# Fitting a minibinder to an M-phase inducer phosphatase

A tyrosine sat in a loop of the target, part of a site that also took in a hydrophobic helix and a second helical stretch bearing arginines. That target was M-phase inducer phosphatase 1-like isoform X1 from Neoheterodontei, and its partner was a 79-residue minibinder. All structures and binding effects here were predicted by a model, and experiments might show something different.

Target sequence: MTPSRKKRRFQHCTTNPEPNSNSVTASLSPLSSVIQAVEKLTTGSDLAADGSRANSLPTIPGKHSDLSAISPETMSDVLNGVYDNRVDRATIIDCRYPYEYEGGHIKGAINLYTKDAVQKFLQETVTSSTTNHVLIFHCEFSSERGPKMYRFLRSLDREMNKDNYPRLNFPEIYLLEGGYKAFFYKCKEQCFPQTYKPMLHKEHKDELRHFRVKSKSWSAGDRSRQSVIKGTGMRLRF

Starting binder: MLEWLIRLAKTLLETPYDEYDEEDFKEFIKEFERWAKKNGVSKKDVEDVKYINRQFFKLYQQGDKIILQPLLNITEALQ

Co-folded model of the target and the binder:
Amino acid sequence: MTPSRKKRRFQHCTTNPEPNSNSVTASLSPLSSVIQAVEKLTTGSDLAADGSRANSLPTIPGKHSDLSAISPETMSDVLNGVYDNRVDRATIIDCRYPYEYEGGHIKGAINLYTKDAVQKFLQETVTSSTTNHVLIFHCEFSSERGPKMYRFLRSLDREMNKDNYPRLNFPEIYLLEGGYKAFFYKCKEQCFPQTYKPMLHKEHKDELRHFRVKSKSWSAGDRSRQSVIKGTGMRLRF
Amino acid sequence: MLEWLIRLAKTLLETPYDEYDEEDFKEFIKEFERWAKKNGVSKKDVEDVKYINRQFFKLYQQGDKIILQPLLNITEALQ
């Protein structure tokens, strides 16, 4: 997330009416007042998540409005060095299962498909205030596995820096929109091998089952059972 | 009406990362919509509440729960 608001200002928004305009602002409903506060604190998405600078890569609207998405064309440009004047290092994190990654992946991508692996990456990667190291997440379509790992790494980074908000070790994290599939069909020569193996490939059914279990540290099924009351909100949130 | 904003903000502030997802949010909004219909809430107010709560959830998804606290404080002050 980009705190594009730039303002790390979590102050009360005092909406003092101006002369001659008091009737307009003085008649603000409570909902309108909250909307004003929200929009003041959340405007724009062209800034890095720590608010320190503009995003180094151009973004597009994506399926996940909370994430900074890049196009396959922008990813190709990153690989071709187009952004080397603004990006010192780009790490491409392929969140697909190993057989998918081995069946074809973006050149230079690393394969991290578990929360433990992402946490270890964050803990072991040295960051510097003088080095712009961007992270680019993706999975097969960038619909589920990639966005979840993106959000997970960001939440860990926030927690590590909670006493120095809004500082982040990785203020620029991006999601490759359309995932490996979209990139492969547009930019095949930047993949190795130049093939695409889907998660649901019939020859890998046992591996799919294995890696789903291994990747499920959060166990969606158990959480769903426990959240039945959570959906109604009465017993879990009061 | 503001209670529906306060409920979500408090829930999100208290909920560890990744334990509240898009399906939880959709269910919360459906509950609000049923309440709003029963209570004759205007269409404009319904859309405003949904918009604000979507922004609260977006902040949570982005790991920016700390921004929710001042928004909760402002909302409670308007109650």

The binder's I66 rested on that tyrosine, Y165, while its third and fourth helices covered the target's hydrophobic helix, P30 to T42. Each candidate was built from the current lead, initially this starting design, and compared with it.

## The end of helix 3 and the first loop

The first candidate carried Q62N, shortening a helix 3 glutamine that lay against target D66 and hydrogen-bonded to its backbone. The variant was predicted to bind about as strongly, so the lead stood. N62 only grazed target D66, R154 and R158, suggesting that the original bond was dispensable.

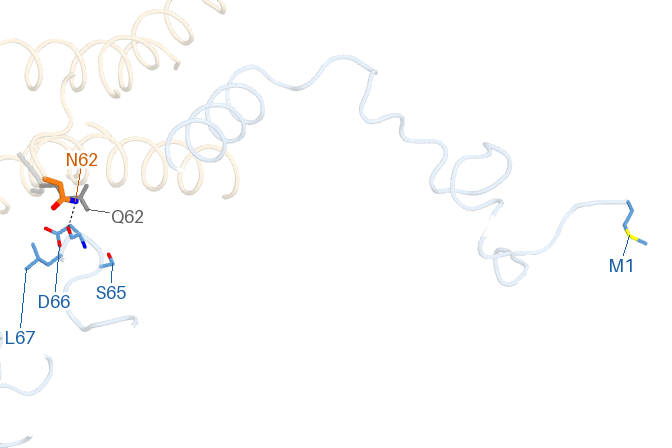
Q62N near target M1, S65, D66 and L67, with the old side chain gray, the new one orange and target residues blue. The close-ups each come from a single predicted structure, whose polar contacts are dashed; only those that persist from model to model count as bonds in the text.

Next, Q62N was paired with Y17P, in the loop after helix 1. Y17 had touched target R151 and S155 and hydrogen-bonded to the R151 backbone. According to the model, the pair likely enhanced binding, and it became the current lead. P17 made only glancing contacts, while N62 hydrogen-bonded to target D66 and leaned on R151. Proline may have stiffened the loop or made room for N62, though it was never tried alone.

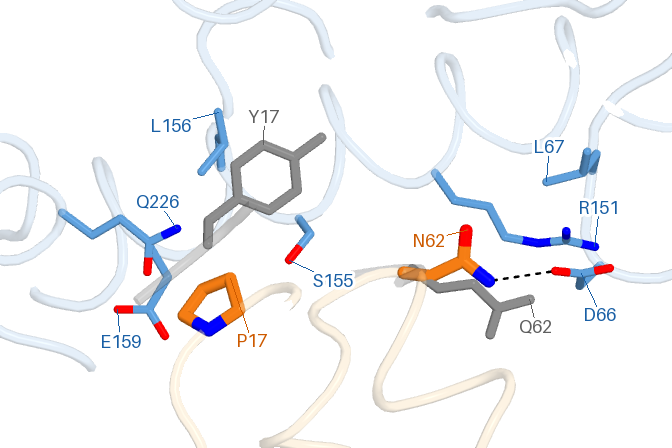
Y17P and Q62N with target residues including D66, R151, S155 and E159.

D18G removed a loop side chain that formed a salt bridge with target K115 and touched F152 and W218. Binding was expected to strengthen greatly, and the mutation was kept. The G18 backbone now hydrogen-bonded to K115, binder P17 settled onto target S155 and L156, and binder E19 bonded to target S224. Glycine's small size and backbone freedom probably let the loop sit more snugly.

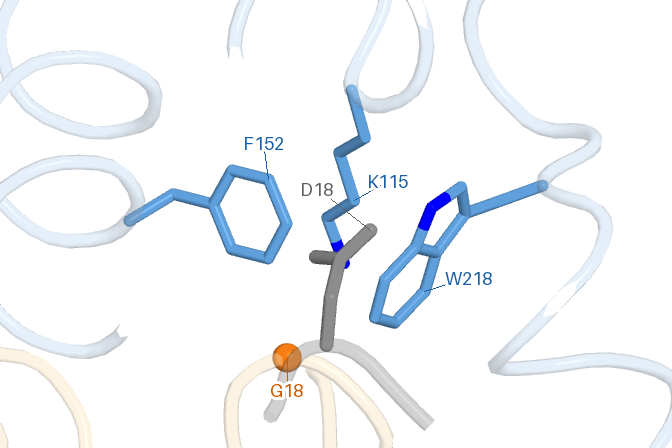
D18G with target K115, F152 and W218.

## The N-terminus and the connecting loops

M1L and G63T came together. The binder's M1 had rested on target L31, and its loop residue G63 had brushed target S155 and R158. This candidate was predicted to bind far less strongly and was dropped. L1 still touched L31, and T63 gained hydrogen bonds to target R158 and Y165, but the first loop lost its hold on target K115, L156 and E159. That loss may have outweighed the gains, though neither mutation could be singled out.

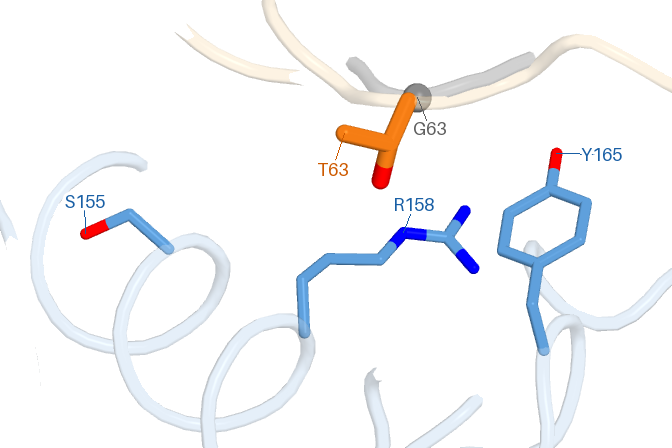
G63T with target S155, R158 and Y165.

D21Y put an aromatic ring at a binder loop position with no steady target contact. The model indicated much diminished binding, leaving the lead unchanged. Y21 found no lasting partner either, and the loop's contacts with target K115 and L156 disappeared, perhaps because the aspartate had helped maintain its shape.

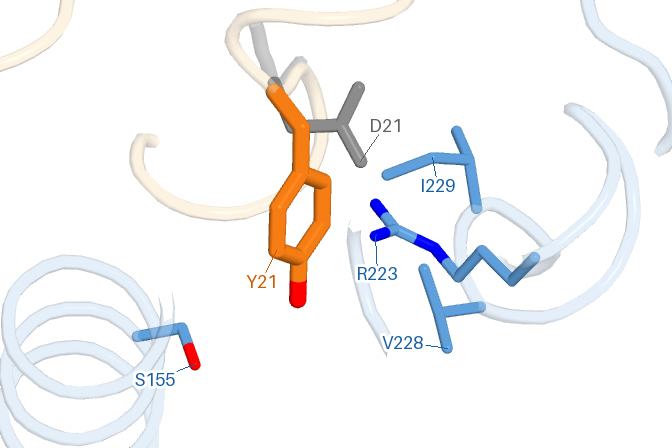
D21Y with target S155, R223, V228 and I229, the old binder overlaid on the new pose.

M1N made the binder's first residue polar where methionine had lain against target L31. Binding was expected to weaken sharply, so methionine stayed. N1 scarcely reached L31, and binder E19 lost its bond to target S224. A short amide was probably a poor partner for leucine.

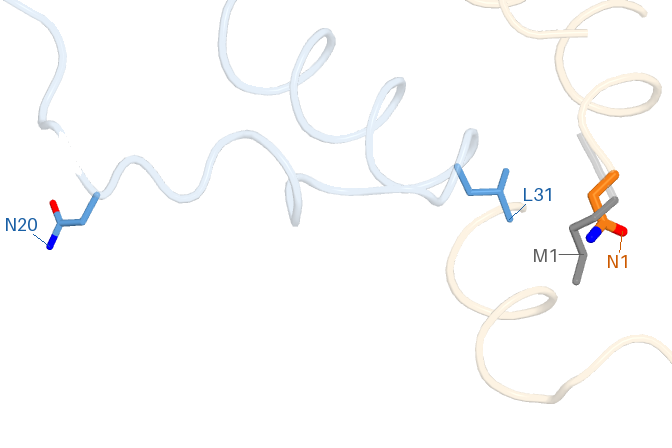
M1N with target N20 and L31.

E19P replaced the loop glutamate that touched and hydrogen-bonded to target S224. In the prediction, this variant bound far less strongly, and it was set aside. P19 met target M234, and other binder residues picked up R235, L236 and F238 in the target's tail, but P17 left target S155, L156 and E159. A second proline may have bent the loop away from that patch.

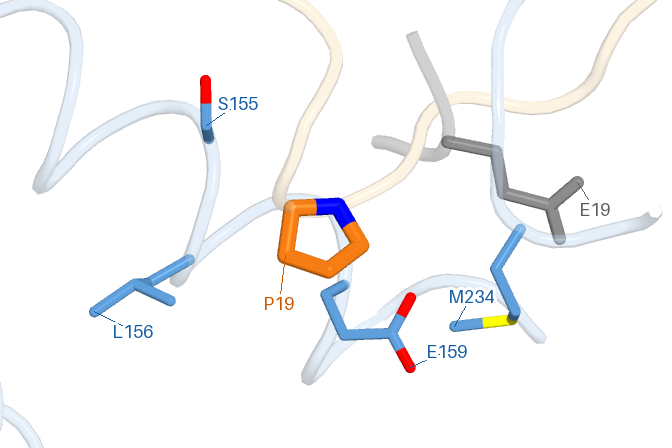
E19P with target S155, L156, E159 and M234, the old binder overlaid on the new pose.

## Along the hydrophobic helix

Y51I and I67L changed helices 3 and 4. Y51 had covered target I35 and hydrogen-bonded to E39, while I67 had skimmed target L41. The model pointed to greatly diminished binding, and the lead held. L67 reached target Y165, but I51 had no stable contact and the first loop loosened. Losing tyrosine's reach and hydroxyl was a plausible cause, although the mutations were not tested separately.

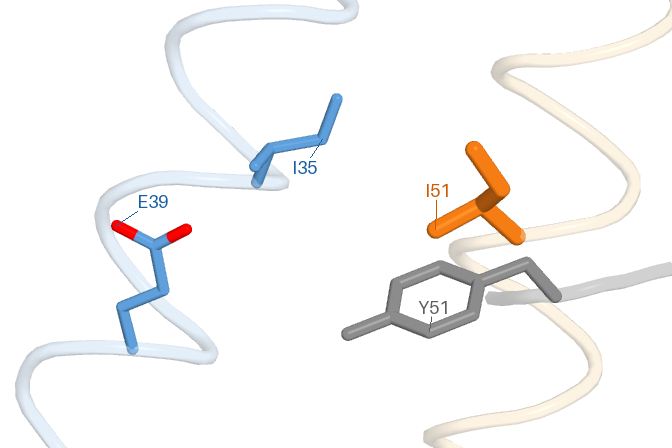
Y51I with target I35 and E39.

I66S and L71F both altered helix 4, where I66 had touched target Y165 and L71 had nestled among target A37, V38 and L41. Binding was expected to weaken severely, and neither was kept. The model could not place this binder reliably, so contacts offered no explanation. The ring may have crowded the leucine's niche, or serine may have been too small to cover Y165.

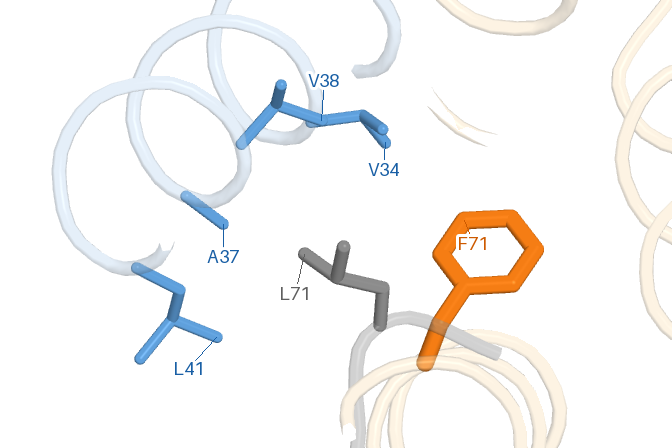
L71F with target V34, A37, V38 and L41, the variant overlaid on the earlier design's pose.

Another candidate combined L71E, at that same niche, with P17T, where proline had lain across target S155, L156 and E159. It was predicted to bind far less strongly and was discarded. Again the binding arrangement was uncertain. Burying a charge and relaxing the loop could each have been costly.

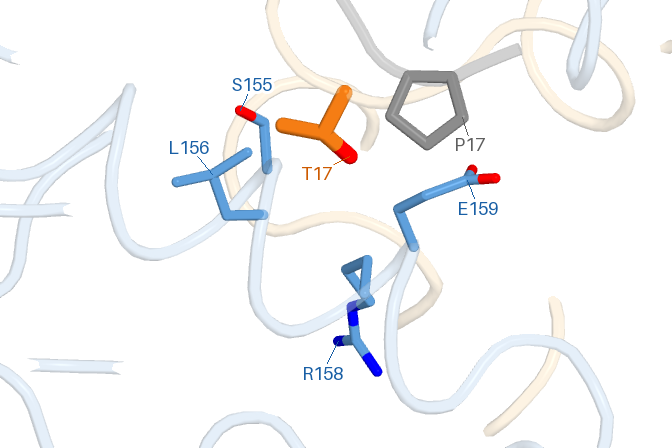
P17T with target S155, L156, R158 and E159.

L71R then changed only the leucine facing target A37, V38 and L41. By the model's account, it greatly diminished binding, so L71 remained. No dependable pose emerged, as with the candidates carrying phenylalanine or glutamate here. All three were consistent with a niche suited to a modestly sized hydrophobic side chain.

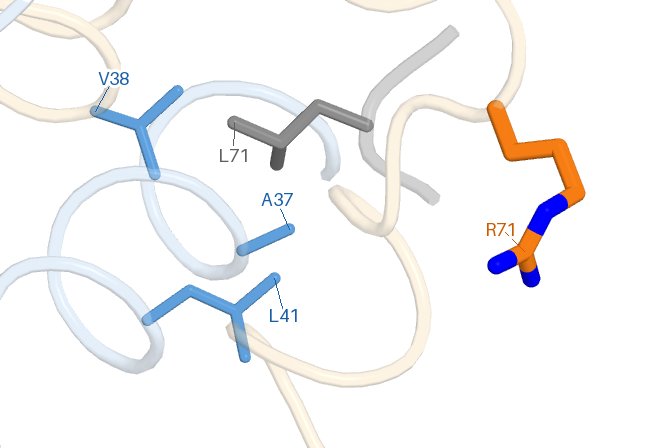
L71R with target A37, V38 and L41, the variant overlaid on the earlier design's pose.

L2F enlarged a helix 1 residue that sat against target P30. Binding was expected to weaken, and the lead was retained. F2 touched both target P30 and L31, but binder T75 and L78 lost target V34 and P30, respectively. The ring seemed to gain its contact by displacing the end of helix 4.

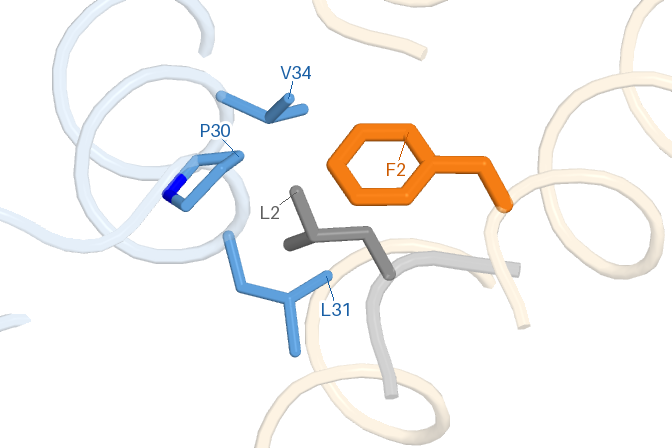
L2F with target P30, L31 and V34.

## The tyrosine and the arginine-bearing helix

I66E introduced a negative charge where isoleucine had rested on target Y165. This variant was predicted to bind more strongly and became the current lead. E66 kept the tyrosine contact, and binder K58 gained one with target D66. Glutamate's methylene groups may have covered the ring while its charge stayed in water, but the contacts did not fully explain the gain.

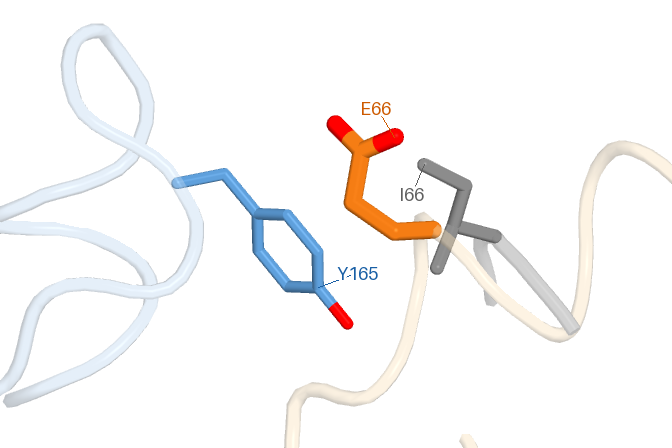
I66E with target Y165.

T11F was tried with the reversal N62Q. In helix 1, T11 had no consistent partner, whereas N62 bonded to target D66 and touched R151. The model suggested much diminished binding, and both were rejected. F11 reached G233, M234 and L236 in the target's tail, and Q62 bonded to target R154 and the D66 backbone. Meanwhile the first loop lost target K115, L156 and E159, apparently a poor trade that could not be pinned on either mutation.

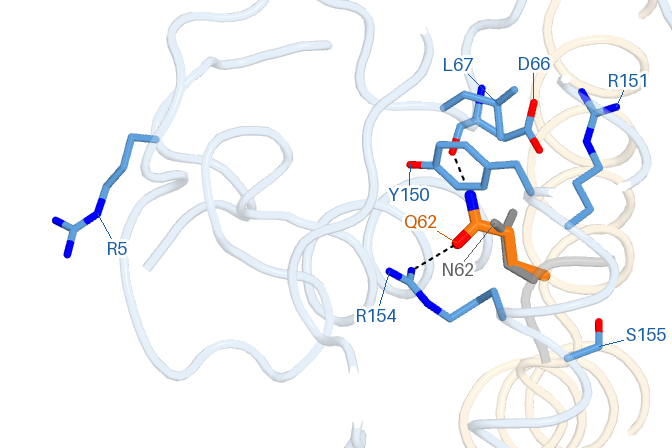
N62Q with target residues including D66, R151 and R154.

P17F and E31Q replaced the proline on target S155, L156 and E159 and a helix 2 glutamate without steady target contact. Binding was expected to weaken greatly, so the lead stayed. The binder adopted a different pose, with F17 on target R158 and Q31 just brushing target H12. Losing proline's constraint may have mattered, but E31Q could also have contributed.

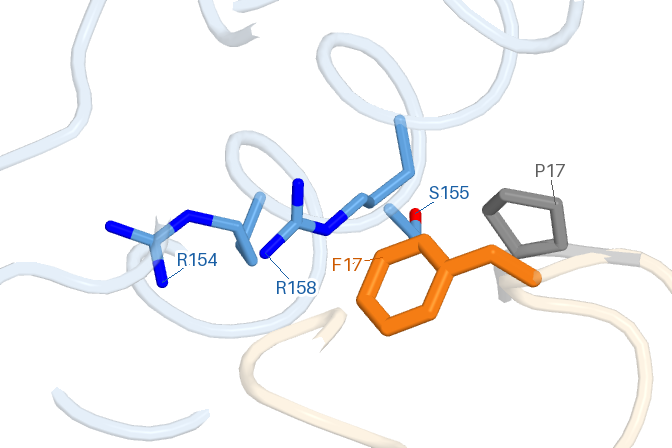
P17F with target R154, S155 and R158, the old binder overlaid on the new pose.

## The whole interface

The best design carried Y17P, D18G, Q62N and I66E, and was predicted to bind far better than the start, with a confidently modelled interface.

Final binder: MLEWLIRLAKTLLETPPGEYDEEDFKEFIKEFERWAKKNGVSKKDVEDVKYINRQFFKLYQNGDKEILQPLLNITEALQ

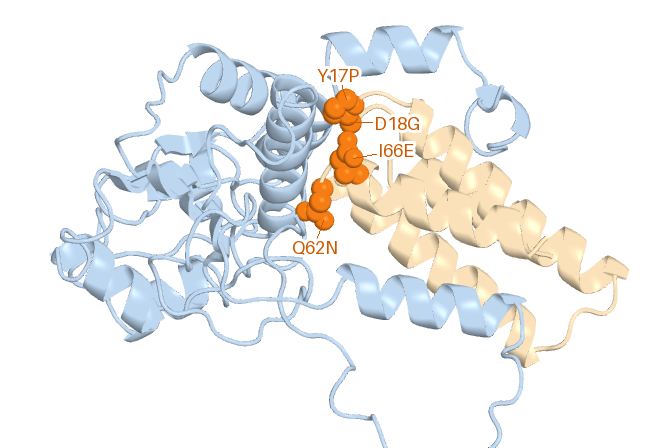
The final complex, with the target pale blue, the binder pale orange and side chains that differ from the start shown as orange spheres.

The predictions favored a binder that covered the target's hydrophobic helix with aliphatic side chains: L2, V49, I52, L59, I74, L78 and notably L71. Binder Y51 added a hydrogen bond to target E39. Elsewhere, the favored design was more polar, with N62 bonding to target D66, D64 pairing with target R158, and glutamate preferred over isoleucine against target Y165.

They also favored a compact P17 and G18 loop, seated on target S155, L156 and E159 and offering its backbone to K115. The changes to avoid were charge, and possibly bulk, at binder position 71, an aromatic ring at 2 or 21, asparagine at 1 and proline at 19. New contacts, including those with the target's tail, never improved predicted binding when that loop lost its seat.